# Mutational analysis of a nanobody against a bacterial metal-binding protein

The starting design was a 117-residue nanobody modelled against a helical surface of a metal-binding protein from Pseudomonadota. All structures and effects described here are computed predictions, plausible but not verified by experiment.

Target sequence: MVYEWDSKLEKGIATMDAVHREFVERVDRALRAPDEELASALQELVAHTHEHFERENRWMEECGFPPIMIHRGEHQRVLEAMEETLRRARGGELAPARQLVEQLPAWFEQHAATMDNALAMHMRHTGHPETTEASNALE

Starting nanobody: QVQLVESGGGLVQPGGSLRLSCAASRSLLDYRSPGWYRQAPGKERESVASHFAIDMTIYADSVKGRFTISRDNAKNTVYLQMNSLKPEDTAVYYCTTRDSRTKELSWGQGTQVTVSS

Structure prediction before any mutation:
């Protein structure tokens, strides 16, 4: 199974789009990982996801994003699912990790279209530094 | 500490169906990954199904397509619909949930499911 970047995911904020592209890449790697590499691929995805959400948390604070608690809550819940399936994979149960990773594209596309889109709109409205000309130059 | 009480187990013929229920003593919104484990005689406990709060569901390969986990947060109840039951599904089924804060897994006392002619 292959998961590729789709331009419909773009929010027009270069740093956000870059982090989202990295997420797509890590999910694709986990989807294609053979059994002996799945736990390692999932561990890398979890690590990148923590960093991804920490950046978004900072952006939400900096722009005064009103629904920050709802957004953080969903971030926490997907990380909990990923960490639980990673624990099971390290214990030799690979099927939960496979099933979770197969469901991540649909979750991410909905999350990006709703919650991340709302964040990007608010960042632009408030003039957050990540929405400046420098971010527009990144392609 | 959440208390979990399973019900709905019993004796059923191969090909039959059962619906297990698990009532939680506290809001399931404070707990994550409610699910079902089972233990057959002489075997280790194994995960059967897990329901994550973001509507992601996980199943053991041996039950995928036959079992469906669901939850009703208003009733603090988790369900396991078991269809096309096989003798290999005979086990004690345990409801579980994980405390979001302490990360400890809570277990019910179990309900026996027996699939036999």
């Amino acid at each position: 199974m292959v998961y590729e970047w789709d331009s419909k995911l773009e929010k027009g904020i270069a740093t956000m789009d870059a982090v989202h592209r990295e997420f797509v890449e890590r999910v694709d790697r986990a989807l294609r990982a053979p059994d002996e590499e799945l736990a390692s691929a999932l561990q890398e995805l979890v690590a990148h996801t923590h960093e991804h959400f920490e950046r978004e948390n900072r952006w939400m604070e900096e722009c005064g994003f009103p629904p920050i608690m709802i957004h953080r809550g969903e971030h926490q819940r997907v990380l909990e699912a990923m960490e639980e399936t990673l624990r099971r994979a390290r214990g030799g149960e690979l099927a939960p990790a496979r099933q979770l990773v197969e469901q991540l594209p649909a979750w991410f596309e909905q999350h990006a279209a709703t919650m991340d889109n709302a964040l990007a709109m608010h960042m632009r409205h408030t003039g957050h530094p990540e929405t400046t000309e420098a971010s527009n130059a990144l392609e | 500490q959440v208390q979990l009480v399973e019900s709905g187990g019993g004796l059923v013929q191969p090909g039959g169906s059962l619906r297990l229920s698990c009532a939680a003593s506290r809001s399931l919104l404070d707990y994550r990954s409610p699910g079902w484990y089972r233990q057959a005689p002489g075997k280790e406990r194994e995960s059967v199904a897990s329901h994550f709060a973001i509507d992601m569901t996980i199943y053991a390969d041996s039950v995928k397509g036959r079992f469906t986990i669901s939850r009703d947060n208003a009733k603090n109840t988790v369900y396991l619909q078991m269809n096309s039951l096989k003798p290999e599904d005979t086990a004690v089924y345990y409801c579980t949930t994980r405390d979001s804060r302490t990360k400890e897994l809570s277990w019910g006392q179990g309900t026996q499911v027996t699939v036999s002619s």

Residues are numbered sequentially along each chain. CDR2 supplied most of the initial interface. Binder F52 lay against target A81, E84 and T85, while binder I54, M56 and I58 covered a patch including target V78, L100, L104 and W107. Binder T57 and Y59 made backbone hydrogen bonds to target Q103 and Q99, respectively. In CDR3, R98 formed a salt bridge with target E84.

Each candidate was made from, and compared with, the best design so far, called the template.

## 1. R32S, I54N, Y59G

Introducing R32S, I54N and Y59G decreased predicted affinity. Binder position 32 lost target E80, and the pose shifted, taking position 54 from target R77, V78 and W107 to Q99. Losing hydrophobic cover may have contributed.

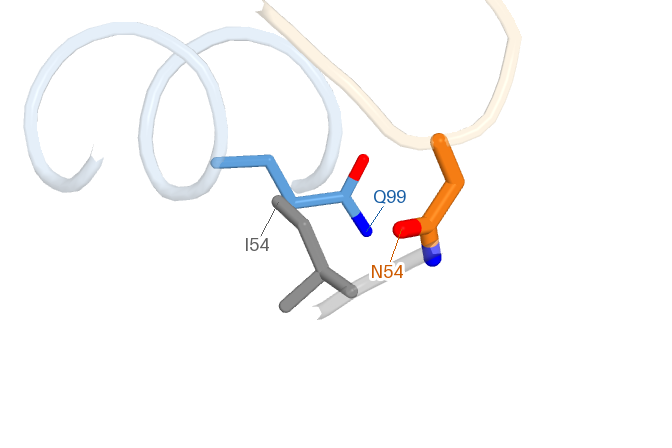
I54N near target Q99, with the old binder overlaid on the new pose, the old side chain gray, the new one orange and the target blue. Throughout, dashed lines are the polar contacts of just the one model drawn; the text counts only contacts that most of the models share.

## 2. R32T, F52Y, A53T, D55Y

The variant with R32T, F52Y, A53T and D55Y was predicted to bind far more tightly and became the template. In a shifted pose, binder Y55 rested on target A106, W107 and Q110, whereas aspartate had made no lasting contact. Binder T32 hydrogen-bonded to target E80, binder Y52 met target E80 and A81, and binder T53 reached target E74. The added aromatic packing plausibly helped, although no mutation was isolated.

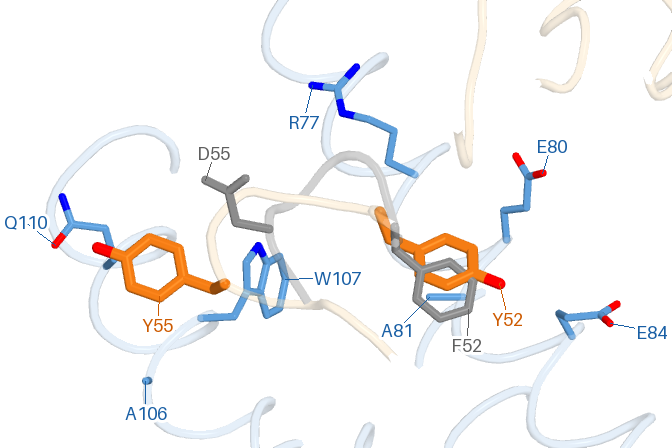
F52Y and D55Y with target R77, E80, A81, E84, A106, W107 and Q110.

## 3. T57I

The T57I change was neutral for predicted binding and was not retained. The hydrogen bond to target Q103 persisted, as expected for a bond made through the binder's backbone.

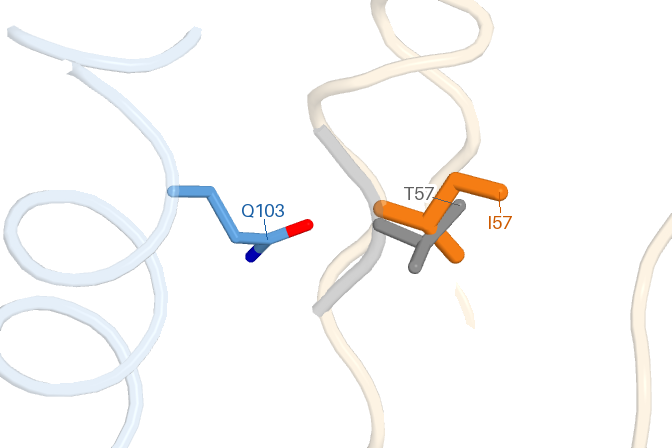
T57I beside target Q103.

## 4. M56I

For M56I, predicted binding went up, and the candidate became the template. Isoleucine kept this CDR2 position against target V78, L100 and W107 but gave up L104. Its branched, less flexible side chain may have suited the hydrophobic patch better, though the contacts alone did not explain the gain.

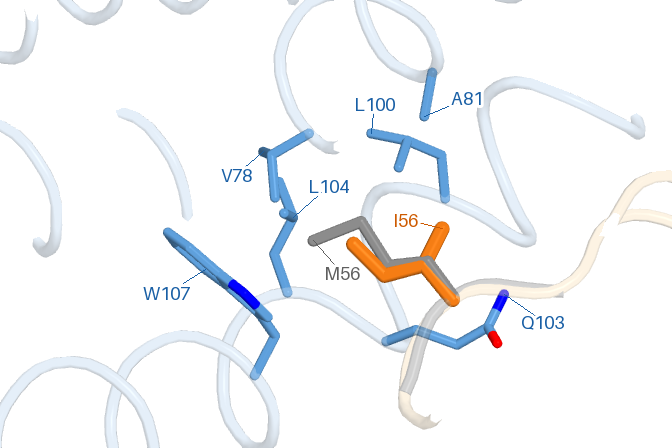
M56I among target V78, A81, L100, Q103, L104 and W107.

## 5. T53N, Y55R, T57S, I58S

After T53N, Y55R, T57S and I58S, the modelled binder held the target far more loosely than the template did. The pose moved, and binder R55 found no stable partner. Binder I58 had covered target T85, P96, Q99 and L100, of which serine kept only Q99. Reduced nonpolar packing across CDR2 was a likely cause.

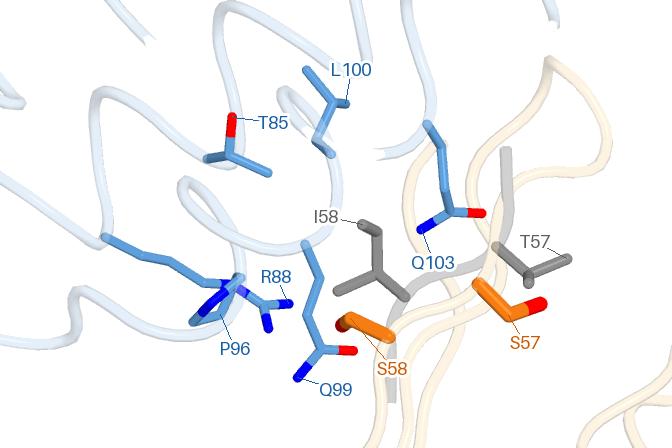
I58S and T57S with target T85, R88, P96, Q99, L100 and Q103.

## 6. T32L, Y52I, T53N, S100T

Introducing T32L, Y52I, T53N and S100T greatly decreased predicted affinity. Binder L32 could not maintain the hydrogen bond to target E80, and binder T100 lost the backbone bond to target Q76. Binder I52 left target E80, and binder N53 left target W107. New hydrogen bonds to target E74, R77 and Q110 apparently did not compensate.

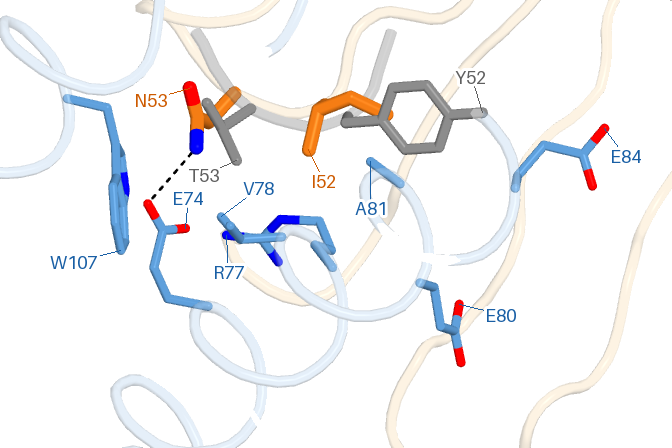
Y52I and T53N with target E74, R77, V78, E80, A81, E84 and W107.

## 7. S33N, I58F, Y59V

The variant with S33N, I58F and Y59V was predicted to bind far less tightly. Binder position 33 lost its hydrogen bond to target E80. Binder F58 reached target A95 but left T85 and L100, suggesting that the ring fitted poorly in place of isoleucine. Binder V59 preserved the backbone bond to target Q99.

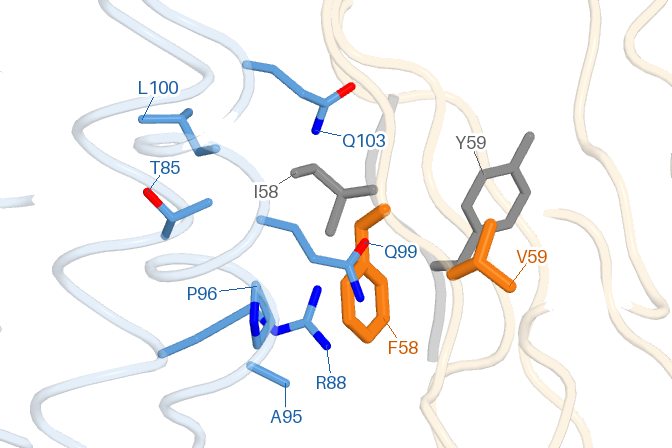
I58F and Y59V with target T85, R88, A95, P96, Q99, L100 and Q103.

## 8. S33N, T53A, T57S, Y59F

Together, S33N, T53A, T57S and Y59F hurt predicted binding. Binder N33 again lacked the bond to target E80, and the smaller binder A53 only grazed target E74 and W107. The backbone bonds of binder positions 57 and 59 survived, making the other two mutations the likelier causes.

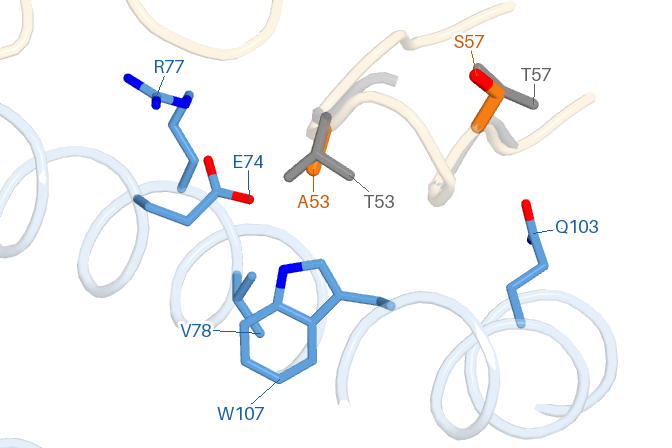
T53A and T57S with target E74, R77, V78, Q103 and W107.

## 9. T57I

For T57I, now on the template carrying I56, predicted binding was flat. The backbone bond to target Q103 remained, although binder I58 lost contact with target T85. Threonine was kept.

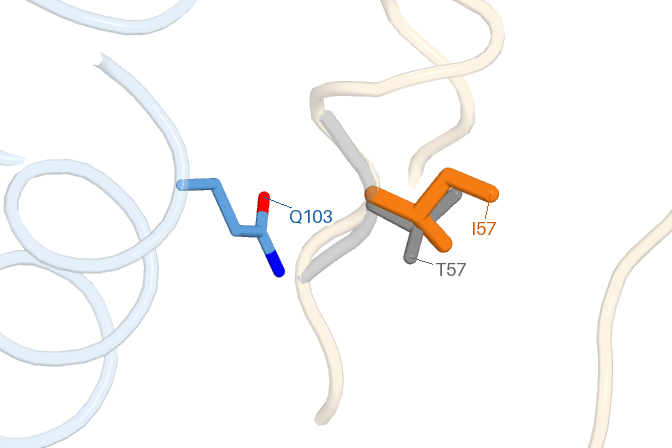
T57I next to target Q103.

## 10. Y52T, T53L, Y55D, I58L

After Y52T, T53L, Y55D and I58L, the binder was predicted to hold the target far more loosely. It could not be placed reliably, so no new contacts could be interpreted. Removing two interface tyrosines may have left CDR2 too little packing surface.

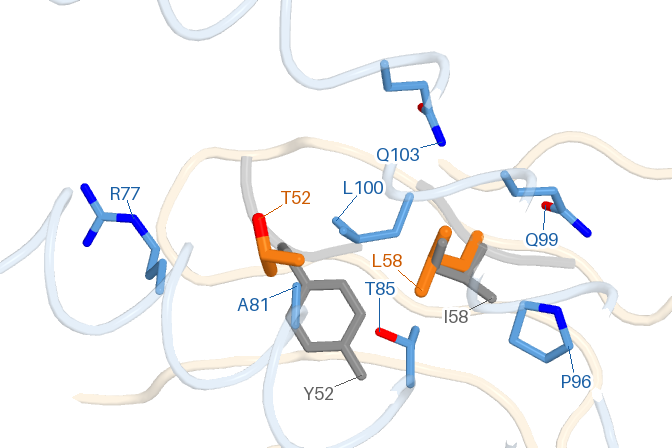
I58L and Y52T overlaid on the template's pose, with target R77, A81, T85, P96, Q99, L100 and Q103.

## 11. T53G

Introducing T53G alone sharply decreased predicted affinity. Threonine had nestled against target E74 and W107, whereas glycine merely brushed target E74 and R77. Binder Y55 also lost target A106. Removing the side chain probably sacrificed packing and loosened the loop, despite a new backbone bond from binder I54 to target E74.

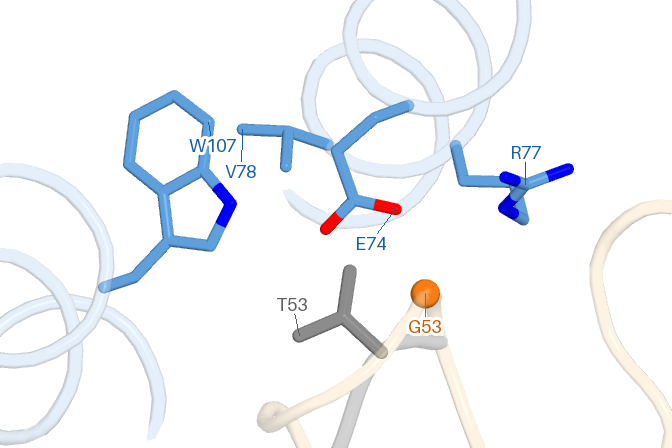
T53G with target E74, R77, V78 and W107.

## 12. S33N, Y52H, Y55V

The variant with S33N, Y52H and Y55V was predicted to bind less tightly. Binder positions 33 and 52 both lost target E80. Binder V55 still touched target A106 and W107 but seemed too short to reach Q110.

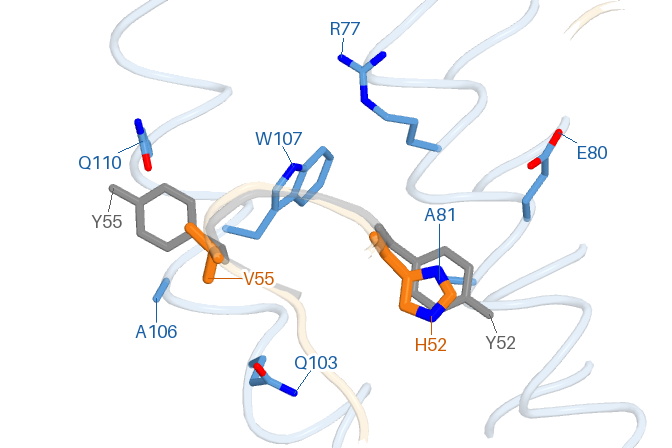
Y55V and Y52H with target R77, E80, A81, Q103, A106, W107 and Q110.

## 13. D30E, T32N, S33Y

The CDR1 changes D30E, T32N and S33Y helped predicted binding and entered the template. Binder D30 had lacked a stable contact, but the longer glutamate lay on target M69 and I70, with a backbone bond to target R77. Binder Y33 kept the hydrogen bond to target E80 and added packing against target R77 and E80. Neighbouring binder Y31 gained target M69 and G73. This broader footprint apparently outweighed the bond to target E80 lost at binder position 32.

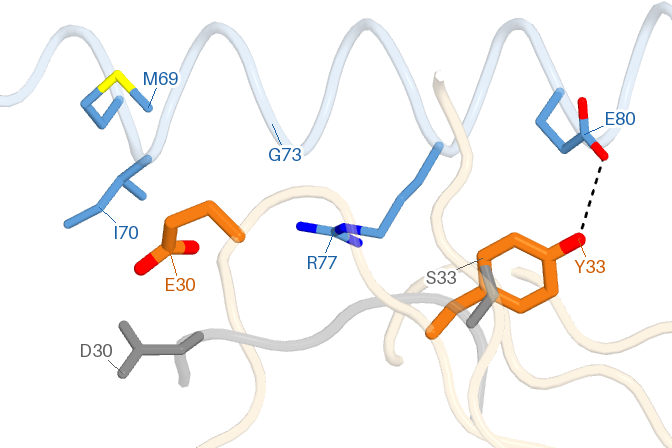
D30E and S33Y with target M69, I70, G73, R77 and E80, the old binder overlaid on the new pose.

## 14. E30D, Y55V, T57I, K103G

For E30D, Y55V, T57I and K103G, predicted binding was steeply down. Binder D30 and Y31 disengaged, and binder V55 missed target Q110. Glycine at binder position 103 removed a CDR3 salt bridge with target E80. These losses probably added up.

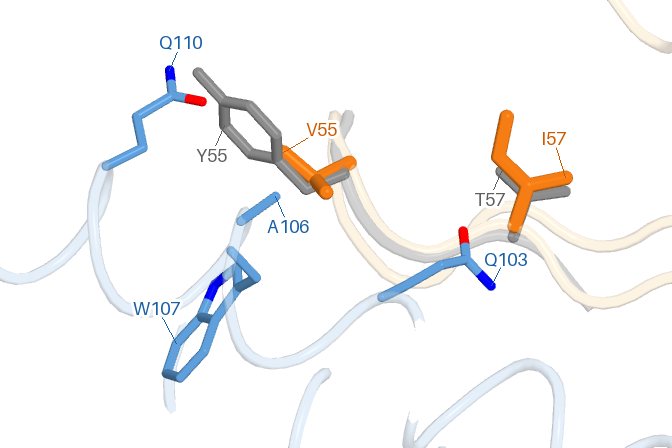
Y55V and T57I with target Q103, A106, W107 and Q110.

## 15. Y55R, T57A, Y59S

After Y55R, T57A and Y59S, the modelled binder held on far more loosely. Binder R55 kept target W107 and Q110 but lost A106, suggesting that a flexible, charged chain replaced the ring poorly. The backbone bonds at binder positions 57 and 59 remained, but binder E30 and Y31 withdrew from target M69.

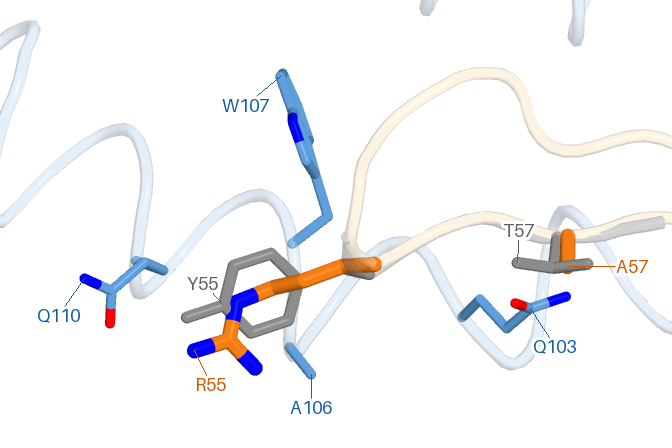
Y55R and T57A with target Q103, A106, W107 and Q110.

## 16. Y55W

Introducing Y55W left predicted affinity essentially unchanged, and tyrosine stayed. Tryptophan covered the same target residues, A106, W107 and Q110, implying that a broad aromatic face mattered more than the tyrosine hydroxyl.

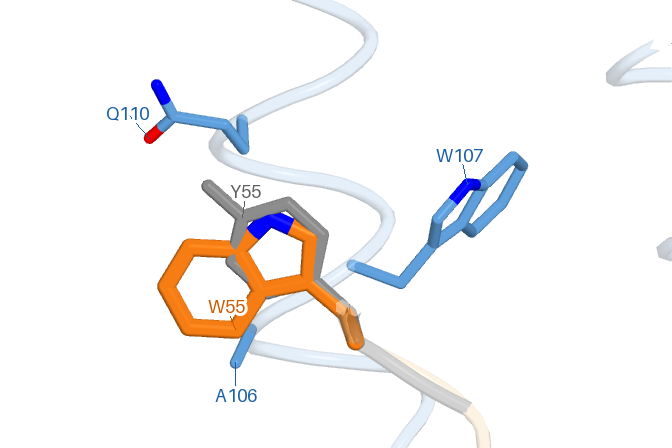
Y55W against target A106, W107 and Q110.

## 17. Y31F, Y33Q, Y55E, S100H

The variant with Y31F, Y33Q, Y55E and S100H was predicted to bind less tightly. Binder positions 31 and 100 lost their contacts, including target Q76. Binder Q33 kept the hydrogen bond to target E80 without the ring's packing. Binder E55 brought a negative charge near target E74, probably causing repulsion.

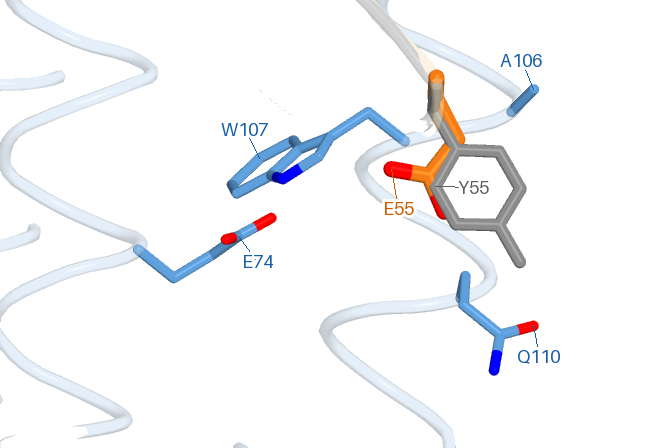
Y55E with target E74, A106, W107 and Q110.

## Final design and target preferences

Candidate 13 was the best design, with far stronger predicted binding than the start. It carried D30E, R32N, S33Y, F52Y, A53T, D55Y and M56I.

Final sequence: QVQLVESGGGLVQPGGSLRLSCAASRSLLEYNYPGWYRQAPGKERESVASHYTIYITIYADSVKGRFTISRDNAKNTVYLQMNSLKPEDTAVYYCTTRDSRTKELSWGQGTQVTVSS

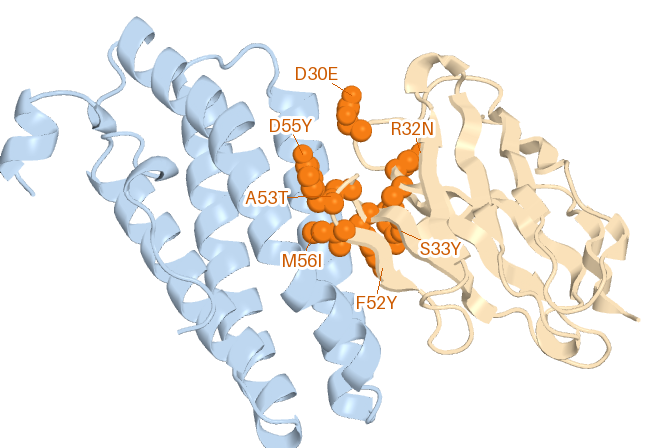
The final complex, with the target pale blue, the binder pale orange and side chains that differ from the start as orange spheres.

The predictions favored a CDR2 packed closely on the target's hydrophobic patch. Single mutations supported threonine over glycine at binder position 53, either tyrosine or tryptophan at 55, and isoleucine over methionine at 56, all touching target W107. Binder positions 57 and 59 bonded through the backbone, and 57 tolerated isoleucine.

Combined mutations gave less direct support for binder Y52 against target E80 and A81, and for binder I58 against target T85 and L100. They also favored binder E30 and Y31 on target M69, binder S100 at target Q76, and a hydrogen-bond donor and a positive charge (binder Y33 and K103) facing target E80.

The predictions argued most directly against glycine at binder position 53. Candidates also fared worse when the binder carried asparagine at 33, valine or a charged residue at 55, or serine or phenylalanine at 58, although these always came with other mutations.